The binder, a nanobody, covered a largely hydrophobic strand surface on a bacterial BrnT family toxin, together with an adjoining polar loop and a helix bearing two tyrosines. All structures and binding outcomes here were predicted computationally, not measured.

Target: MVRTHFDWDDGNWPKCGKHGVSPEEIEYALVNEPLIAPDQRHSADEERLIAIGHNAEGRAMFVAITYRRKGNVEVIRPISARYMHAKELKRYAPYSSRT

Starting nanobody: QVQLVESGGGLVQPGGSLRLSCAASGFTISTYAMGWYRQAPGKQRELVARFYSERLTEYADSVKGRFTISGDNAKNTVYLQMNSLKPEDTAVYYCNAYSIDSYDPAKFEDYWGQGTQVTVSS

Backbone model:
């Protein structure tokens, strides 16, 4: 299992969970083979990535993240999260972790 | 028009090295998730490496420590440096790019190259 460090503080929580997604669900999705891409719509002043993943029950989630340096370690900072509809996922099937 | 063109494949002895290149046109590689997949005969295509940013890369367990993915934005090209090659690395290697629209995730763009053969044999 890959160990991943998360950056949570007053700047992103509870704001990141305003749509009902828990920190535990977000962390699970981000360490269990998420589909990740650069956020083309975000400004260049902060790098942002988009992750699509699932919670432990298999419910799909869309998570915006950034990376921060804490000391010598890169950490994942969740920015926002929400559940996804099945129609939003249809075109990602070729990139699922199924082989 | 969008294109991904792979190069750098070939025949190499076990323990050898190759560098694959994927030259992209029609989009800027920094706005896409760029990656390498491979497919050996009779096997399913598998992810080898993916480059999201200089801070975030991903590798299949079987290649960690031996392969390095990198990007050159000036040349709009992604590389896969393959060291300590083994016979089980023999496959067609495909360059892949995709983007996710943060406002409308149902919009999705992906592209594949034609593939380049890597053969590791004595």
């Amino acid at each position: 299992m890959v160990r991943t460090h998360f950056d949570w503080d007053d700047g992103n929580w509870p704001k990141c969970g305003k749509h009902g997604v828990s920190p535990e669900e977000i962390e699970y999705a981000l360490v269990n083979e998420p589909l990740i891409a650069p956020d083309q719509r975000h400004s260049a002043d902060e790098e942002r990535l988009i992750a699509i993943g699932h919670n432990a029950e298999g419910r799909a989630m869309f998570v915006a993240i950034t990376y921060r340096r804490k000391g010598n370690v890169e950490v994942i900072r969740p920015i926002s999260a929400r559940y996804m509809h099945a129609k939003e996922l249809k075109r990602y099937a070729p990139y699922s972790s199924r082989t | 028009q969008v294109q991904l063109v792979e190069s750098g494949g070939g025949l190499v002895q076990p323990g050898g090295s190759l560098r694959l290149s994927c030259a992209a046109s029609g989009f800027t590689i920094s706005t896409y998730a760029m990656g390498w997949y491979r497919q050996a005969p009779g096997k399913q295509r598998e992810l080898v490496a993916r480059f999201y940013s200089e801070r975030l890369t991903e590798y299949a367990d079987s290649v960690k420590g031996r392969f390095t993915i990198s990007g050159d934005n000036a040349k709009n090209t992604v590389y896969l440096q393959m060291n300590s090659l083994k016979p089980e690395d023999t496959a067609v290697y495909y360059c892949n790019a995709y983007s996710i629209d943060s406002y409308d995730p149902a919009k999705f763009e992906d592209y594949w190259g034609q593939g380049t053969q890597v053969t590791v044999s004595s």

Numbering is sequential along each chain, with no antibody scheme. Every substitution was in the binder, and each mutant was compared with the baseline, the best design up to that point.

## Mutant 1: Ile100Asn

Ile100, in CDR3, rested against the target's Ala37, Ile50, Ile52 and Tyr92. Replacing it with asparagine sharply reduced predicted binding, and no reliable complex emerged. A polar amide was probably ill suited to this hydrophobic patch.

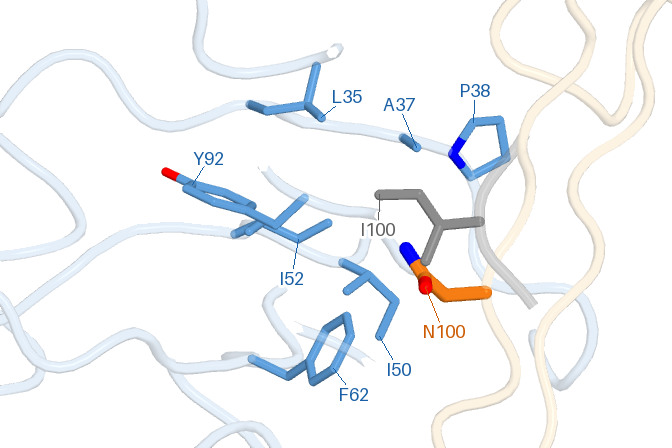
Ile100Asn near target Ala37, Ile50, Ile52 and Tyr92, with the old side chain gray, the new one orange and target residues blue. Only one of the repeated predictions is pictured each time, with dashes for its possible hydrogen bonds; the text counts only contacts that most of the models share.

## Mutant 2: Tyr98Phe/Pro105Asp

In CDR3, Tyr98 touched target Leu35, Ile36, Ala37 and Tyr95 and hydrogen-bonded to the Ile36 backbone, while Pro105 lay against target Phe62. The pair underperformed in silico. Phe98 kept only Leu35 and Ala37, and Asp105 sat near the target's like-charged Glu88. Either lost packing or repulsion could have been responsible.

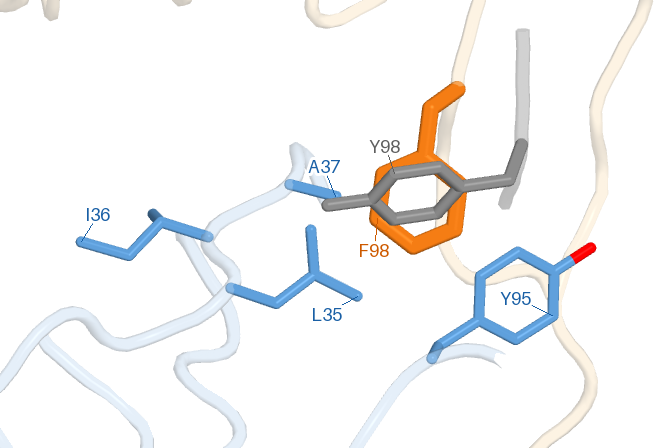
Tyr98Phe beside target Leu35, Ile36, Ala37 and Tyr95.

## Mutant 3: Ile100Trp

Tryptophan took the place of Ile100 on the target's Ala37, Ile50, Ile52 and Tyr92. The predicted loss was large, with no dependable binding orientation. The double ring may have been too bulky for the site.

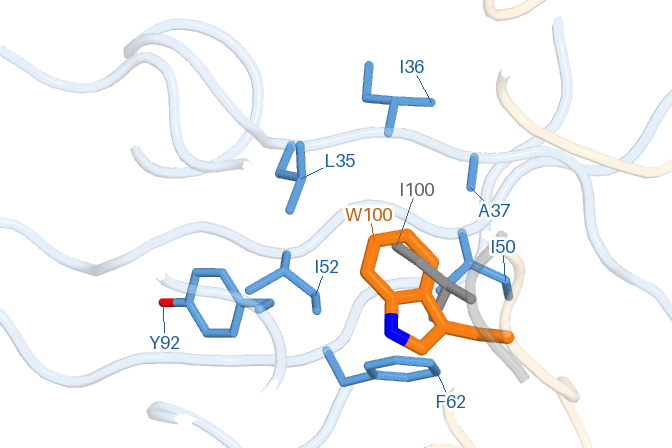
Ile100Trp among target Ala37, Ile50, Ile52 and Tyr92.

## Mutant 4: Tyr98Leu/Ile100Phe

Tyr98 and Ile100, which shared the target's Ala37 and together spanned its strands and helix, changed at once. Predicted binding improved, and this became the baseline. Leu98 held target Leu35, Ala37 and Tyr95 but gave up Ile36. Phe100 kept the isoleucine's partners, added Leu35, and formed backbone hydrogen bonds with target Pro38 and Gln40. Shrinking one side chain while enlarging its neighbor may have given a closer fit, though their contributions could not be separated.

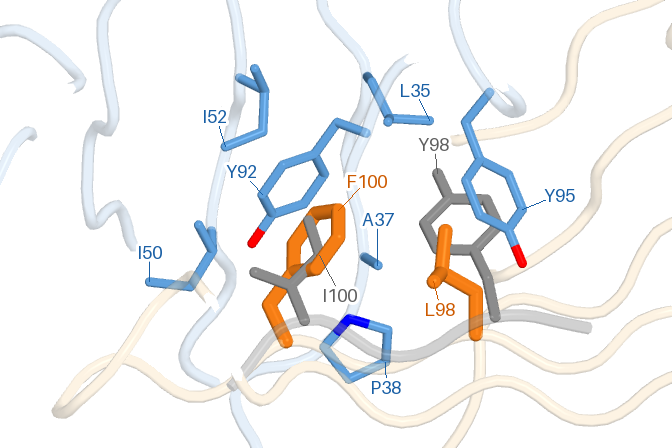
Tyr98Leu/Ile100Phe against target Leu35, Ala37, Ile50, Ile52 and Tyr95.

## Mutant 5: Thr31Trp

Thr31, in CDR1, only grazed target Pro38. With tryptophan there, predicted binding was essentially unchanged, and the baseline stood. The ring reached target His42, apparently too peripheral a contact to matter.

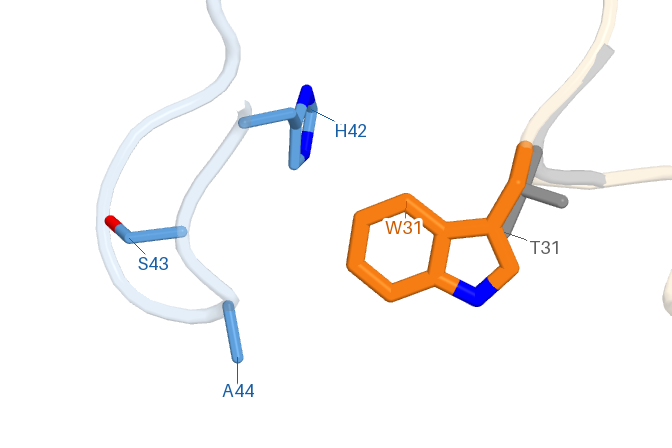
Thr31Trp near target His42, Ser43 and Ala44.

## Mutant 6: Ala33Trp/Leu98Trp/Ala106Glu

Ala33 in CDR1 touched target Ala37, Leu98 met Leu35, Ala37 and Tyr95, and Ala106 in CDR3 made a backbone hydrogen bond with target Arg91. These substitutions were expected to hurt badly, and the complex could not be placed with confidence. Two tryptophans crowding Ala37 were a plausible cause, although the added charge may have contributed.

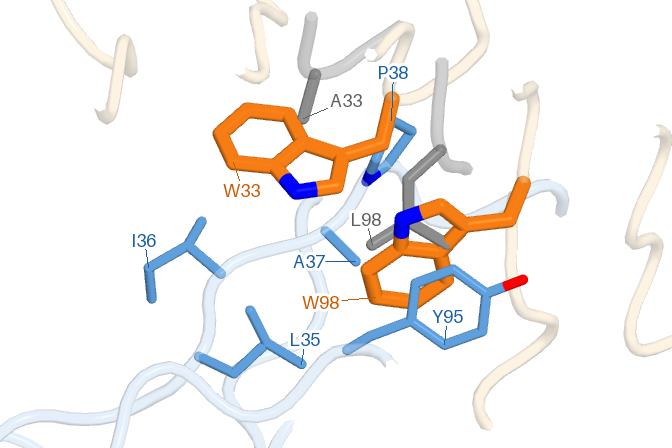
Ala33Trp/Leu98Trp around target Leu35, Ala37 and Tyr95.

## Mutant 7: Ser53Thr/Arg55Leu/Ala106Gly

In CDR2, Ser53 had no stable partner, while Arg55 lay on target Tyr67 and formed a salt bridge with Glu74. Ala106 had its backbone bond to target Arg91. The mutant outperformed the baseline in silico and replaced it.

Thr53 still made no lasting contact, Leu55 settled against target Arg69, and Gly106 only brushed the target. Elsewhere, binder Ser99 gained a hydrogen bond to target Gln40 and binder Asp110 a salt bridge to Arg91, while Phe100 lost Leu35 and Tyr92. Nonpolar packing at 55 or a more flexible CDR3 might explain the gain.

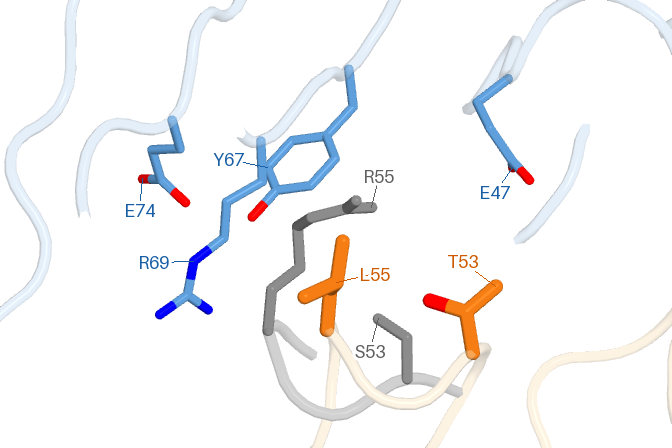
Ser53Thr/Arg55Leu near target Tyr67, Arg69 and Glu74.

## Mutant 8: Arg50Thr/Leu98Ser

Arg50, in CDR2, touched target Leu35 and sat near the target's like-charged Arg98. Binder Leu98 covered Leu35, Ala37 and Tyr95. Predicted binding fell steeply. Thr50 had no consistent contact, Ser98 made only glancing ones, and the binder shifted, its Tyr37 and Asn96 no longer packing against target Tyr95. Lost hydrophobic contact probably outweighed any relief of repulsion.

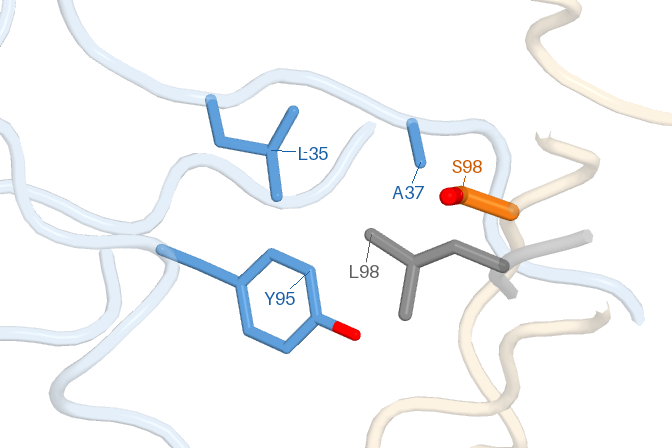
Leu98Ser beside target Leu35, Ala37 and Tyr95.

## Mutant 9: Leu98Gly

Glycine alone removed the side chain linking target Leu35, Ala37 and Tyr95. This was predicted to diminish binding greatly. Gly98 scarcely reached the target, and binder Phe108 lost its packing against Arg91. Leu98 appeared to be an anchor between strand and helix, although glycine may also have loosened the loop.

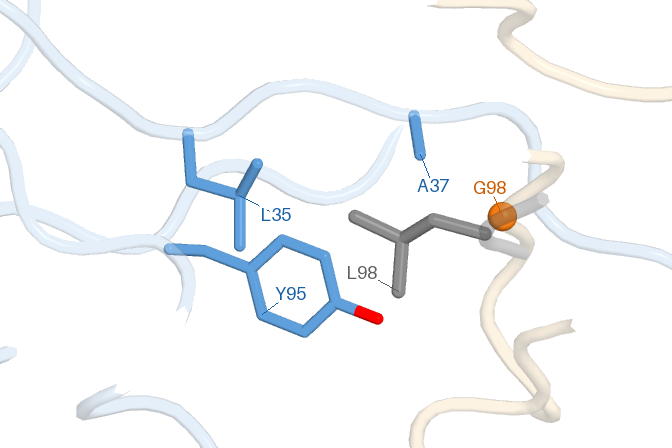
Leu98Gly facing target Leu35, Ala37 and Tyr95.

## Mutant 10: Leu55Arg

Leu55, which leaned on target Arg69, reverted to arginine. Predicted binding was reduced, even though the Tyr67 contact and Glu74 salt bridge returned. An exposed salt bridge may have been worth less than packing along the hydrocarbon stem of Arg69. This reversion supported crediting Leu55 with at least part of mutant 7's gain.

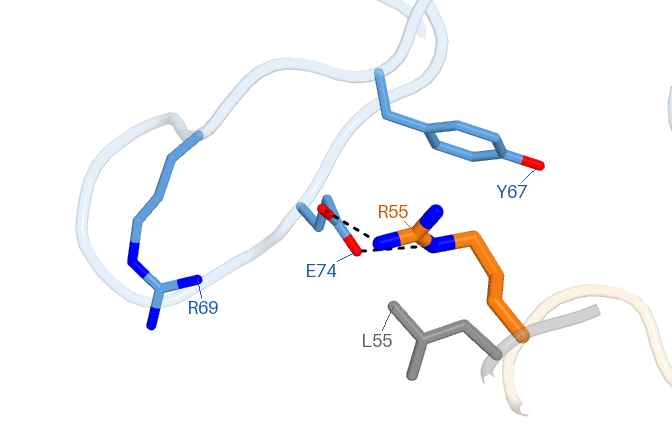
Leu55Arg among target Tyr67, Arg69 and Glu74.

## Mutant 11: Thr31Met/Tyr103Glu

Thr31 skimmed target Pro38, and Tyr103 in CDR3 lay against target Arg41. The result was a predicted loss. Both new residues kept those partners, but Glu103 formed no salt bridge, and binder Leu55 lost target Arg69. The aromatic ring may have suited Arg41 better, though the contacts did not settle the cause.

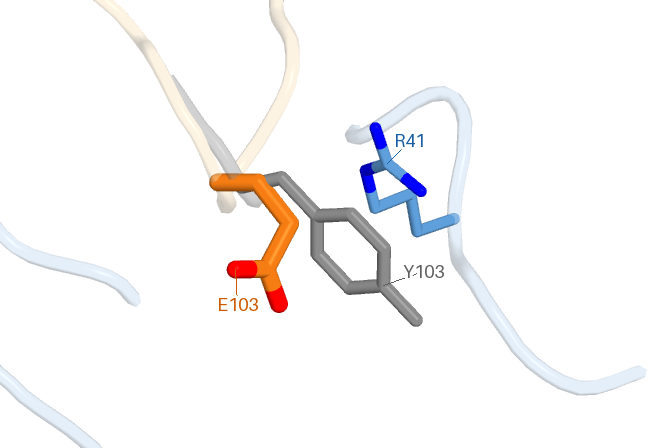
Tyr103Glu beside target Arg41.

## Mutant 12: Thr31Leu/Leu98Phe

Thr31, at the fringe by target Pro38, changed along with Leu98, which bridged Leu35, Ala37 and Tyr95. The mutant underperformed badly in silico. Leu31 remained marginal. Phe98 kept the leucine's partners and added target Tyr92, but binder Asn96 lost its packing on Tyr95 and Phe108 its backbone bond to Arg91. Since position 31 had tolerated tryptophan, a ring at 98 crowding Phe100 was the likelier cause.

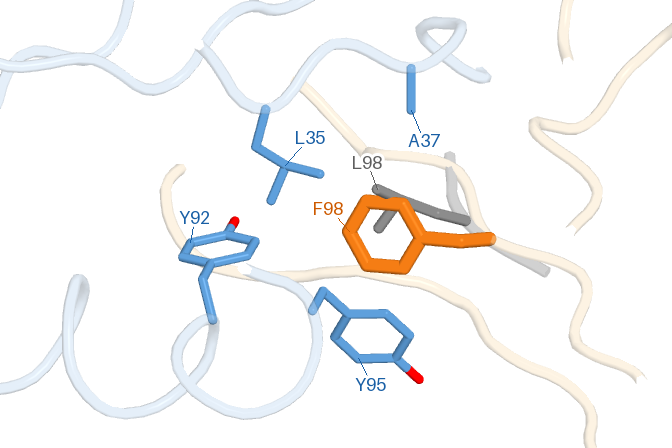
Leu98Phe against target Leu35, Ala37, Tyr92 and Tyr95.

## Mutant 13: Glu109Tyr

Glu109, in CDR3, hydrogen-bonded to target Gln40. Tyrosine was predicted to boost binding and was carried into the baseline. Its ring lay against Gln40, and binder Phe108 gained contact with target Phe62. Covering the glutamine with a broad ring may have been worth more than an exposed hydrogen bond.

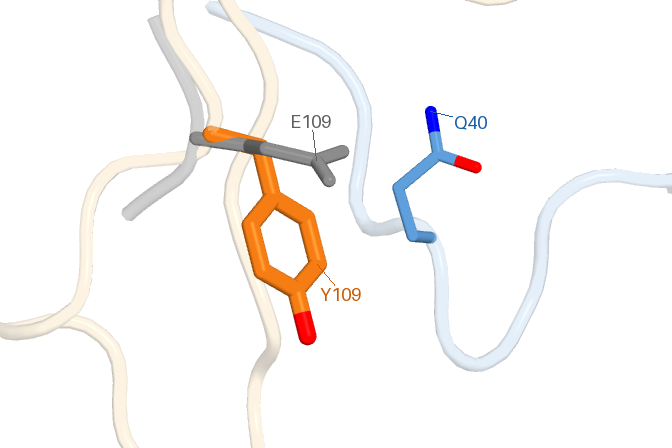
Glu109Tyr next to target Gln40.

## Mutant 14: Asp101Leu/Tyr103Pro

Both CDR3 residues touched target Arg41, and Asp101 formed a salt bridge with it despite lying near target Asp39. Predicted binding was severely reduced, leaving no trustworthy complex. Losing the charge pair, distorting the loop with proline, or both could account for this.

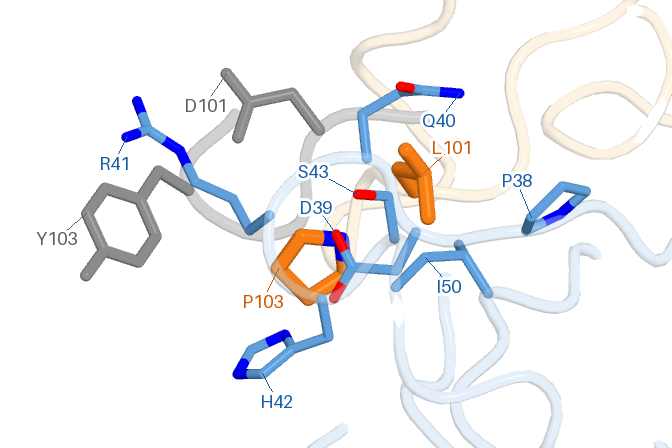
Asp101Leu/Tyr103Pro laid onto the baseline's pose, near target Asp39, Gln40 and Arg41.

## Mutant 15: Phe100Ile/Tyr103Thr/Pro105Leu

Phe100 sat on target Ala37, Ile50 and Ile52, Tyr103 on Arg41, and Pro105 on Phe62. A large predicted loss followed. The contacts did not explain it: all these partners were retained, and Leu105 even added target Ile50 and Arg82. Smaller side chains at 100 and 103, or the loss of proline's rigidity, may have mattered.

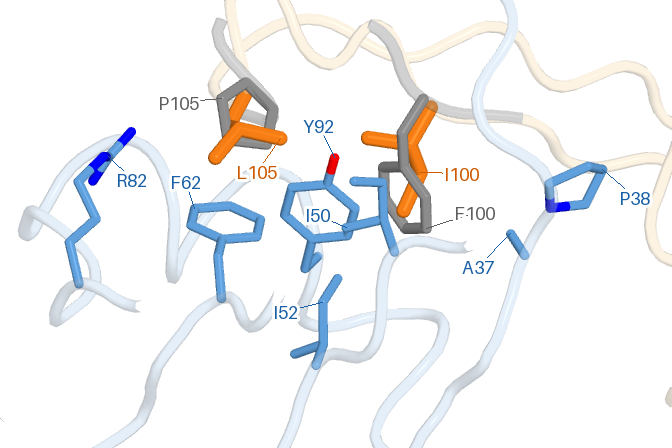
Phe100Ile/Pro105Leu near target Ala37, Ile50, Ile52, Phe62 and Arg82.

## Mutant 16: Tyr32Leu/Leu55Gln

Tyr32, in CDR1, lightly touched target Pro38 and Gln40. Leu55 packed against target Arg69 and made a backbone hydrogen bond with it. The pair was expected to hurt substantially. Leu32 just reached Pro38, while Gln55 left Arg69 and merely grazed Glu74. This fitted a preference for nonpolar packing at 55, though Tyr32 may also have supported the loops.

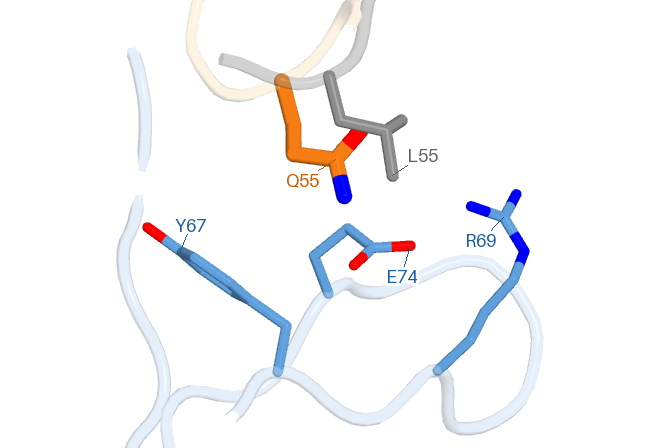
Leu55Gln near target Tyr67, Arg69 and Glu74.

## The final design

Mutant 13 was best overall, carrying Ser53Thr/Arg55Leu/Tyr98Leu/Ile100Phe/Ala106Gly/Glu109Tyr. Its predicted binding was greatly improved over the start, with a confidently modelled interface.

Final sequence: QVQLVESGGGLVQPGGSLRLSCAASGFTISTYAMGWYRQAPGKQRELVARFYTELLTEYADSVKGRFTISGDNAKNTVYLQMNSLKPEDTAVYYCNALSFDSYDPGKFYDYWGQGTQVTVSS

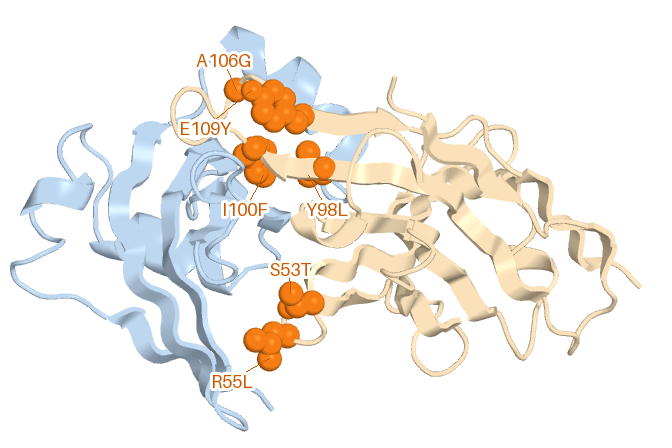
The final complex, with the target pale blue, the binder pale orange and side chains that differ from the start as orange spheres.

## What the target wants

The predictions favored a fitted hydrophobic core in CDR3: leucine at 98 across target Leu35, Ala37 and Tyr95, paired with phenylalanine at 100 over Ala37, Ile50 and Ile52. At the target's loop, they favored tyrosine at 109 against Gln40 and designs that kept Asp101 and Tyr103 on Arg41. In CDR2, leucine at 55 was preferred to arginine.

Binder Tyr37, Asn96, Phe108, Asp110 and Trp112 surrounded target Tyr95, and Pro105 met Phe62. None was substituted alone, so keeping them is a precaution.

The predictions argued against asparagine or tryptophan at 100, glycine at 98 and, less directly, serine at 98 or a ring there beside Phe100. Bulk at 33 and an acid at 105, near target Glu88, were also suspect, and enlarging position 31 brought no evident benefit. Added contacts alone did not reliably bring a predicted gain.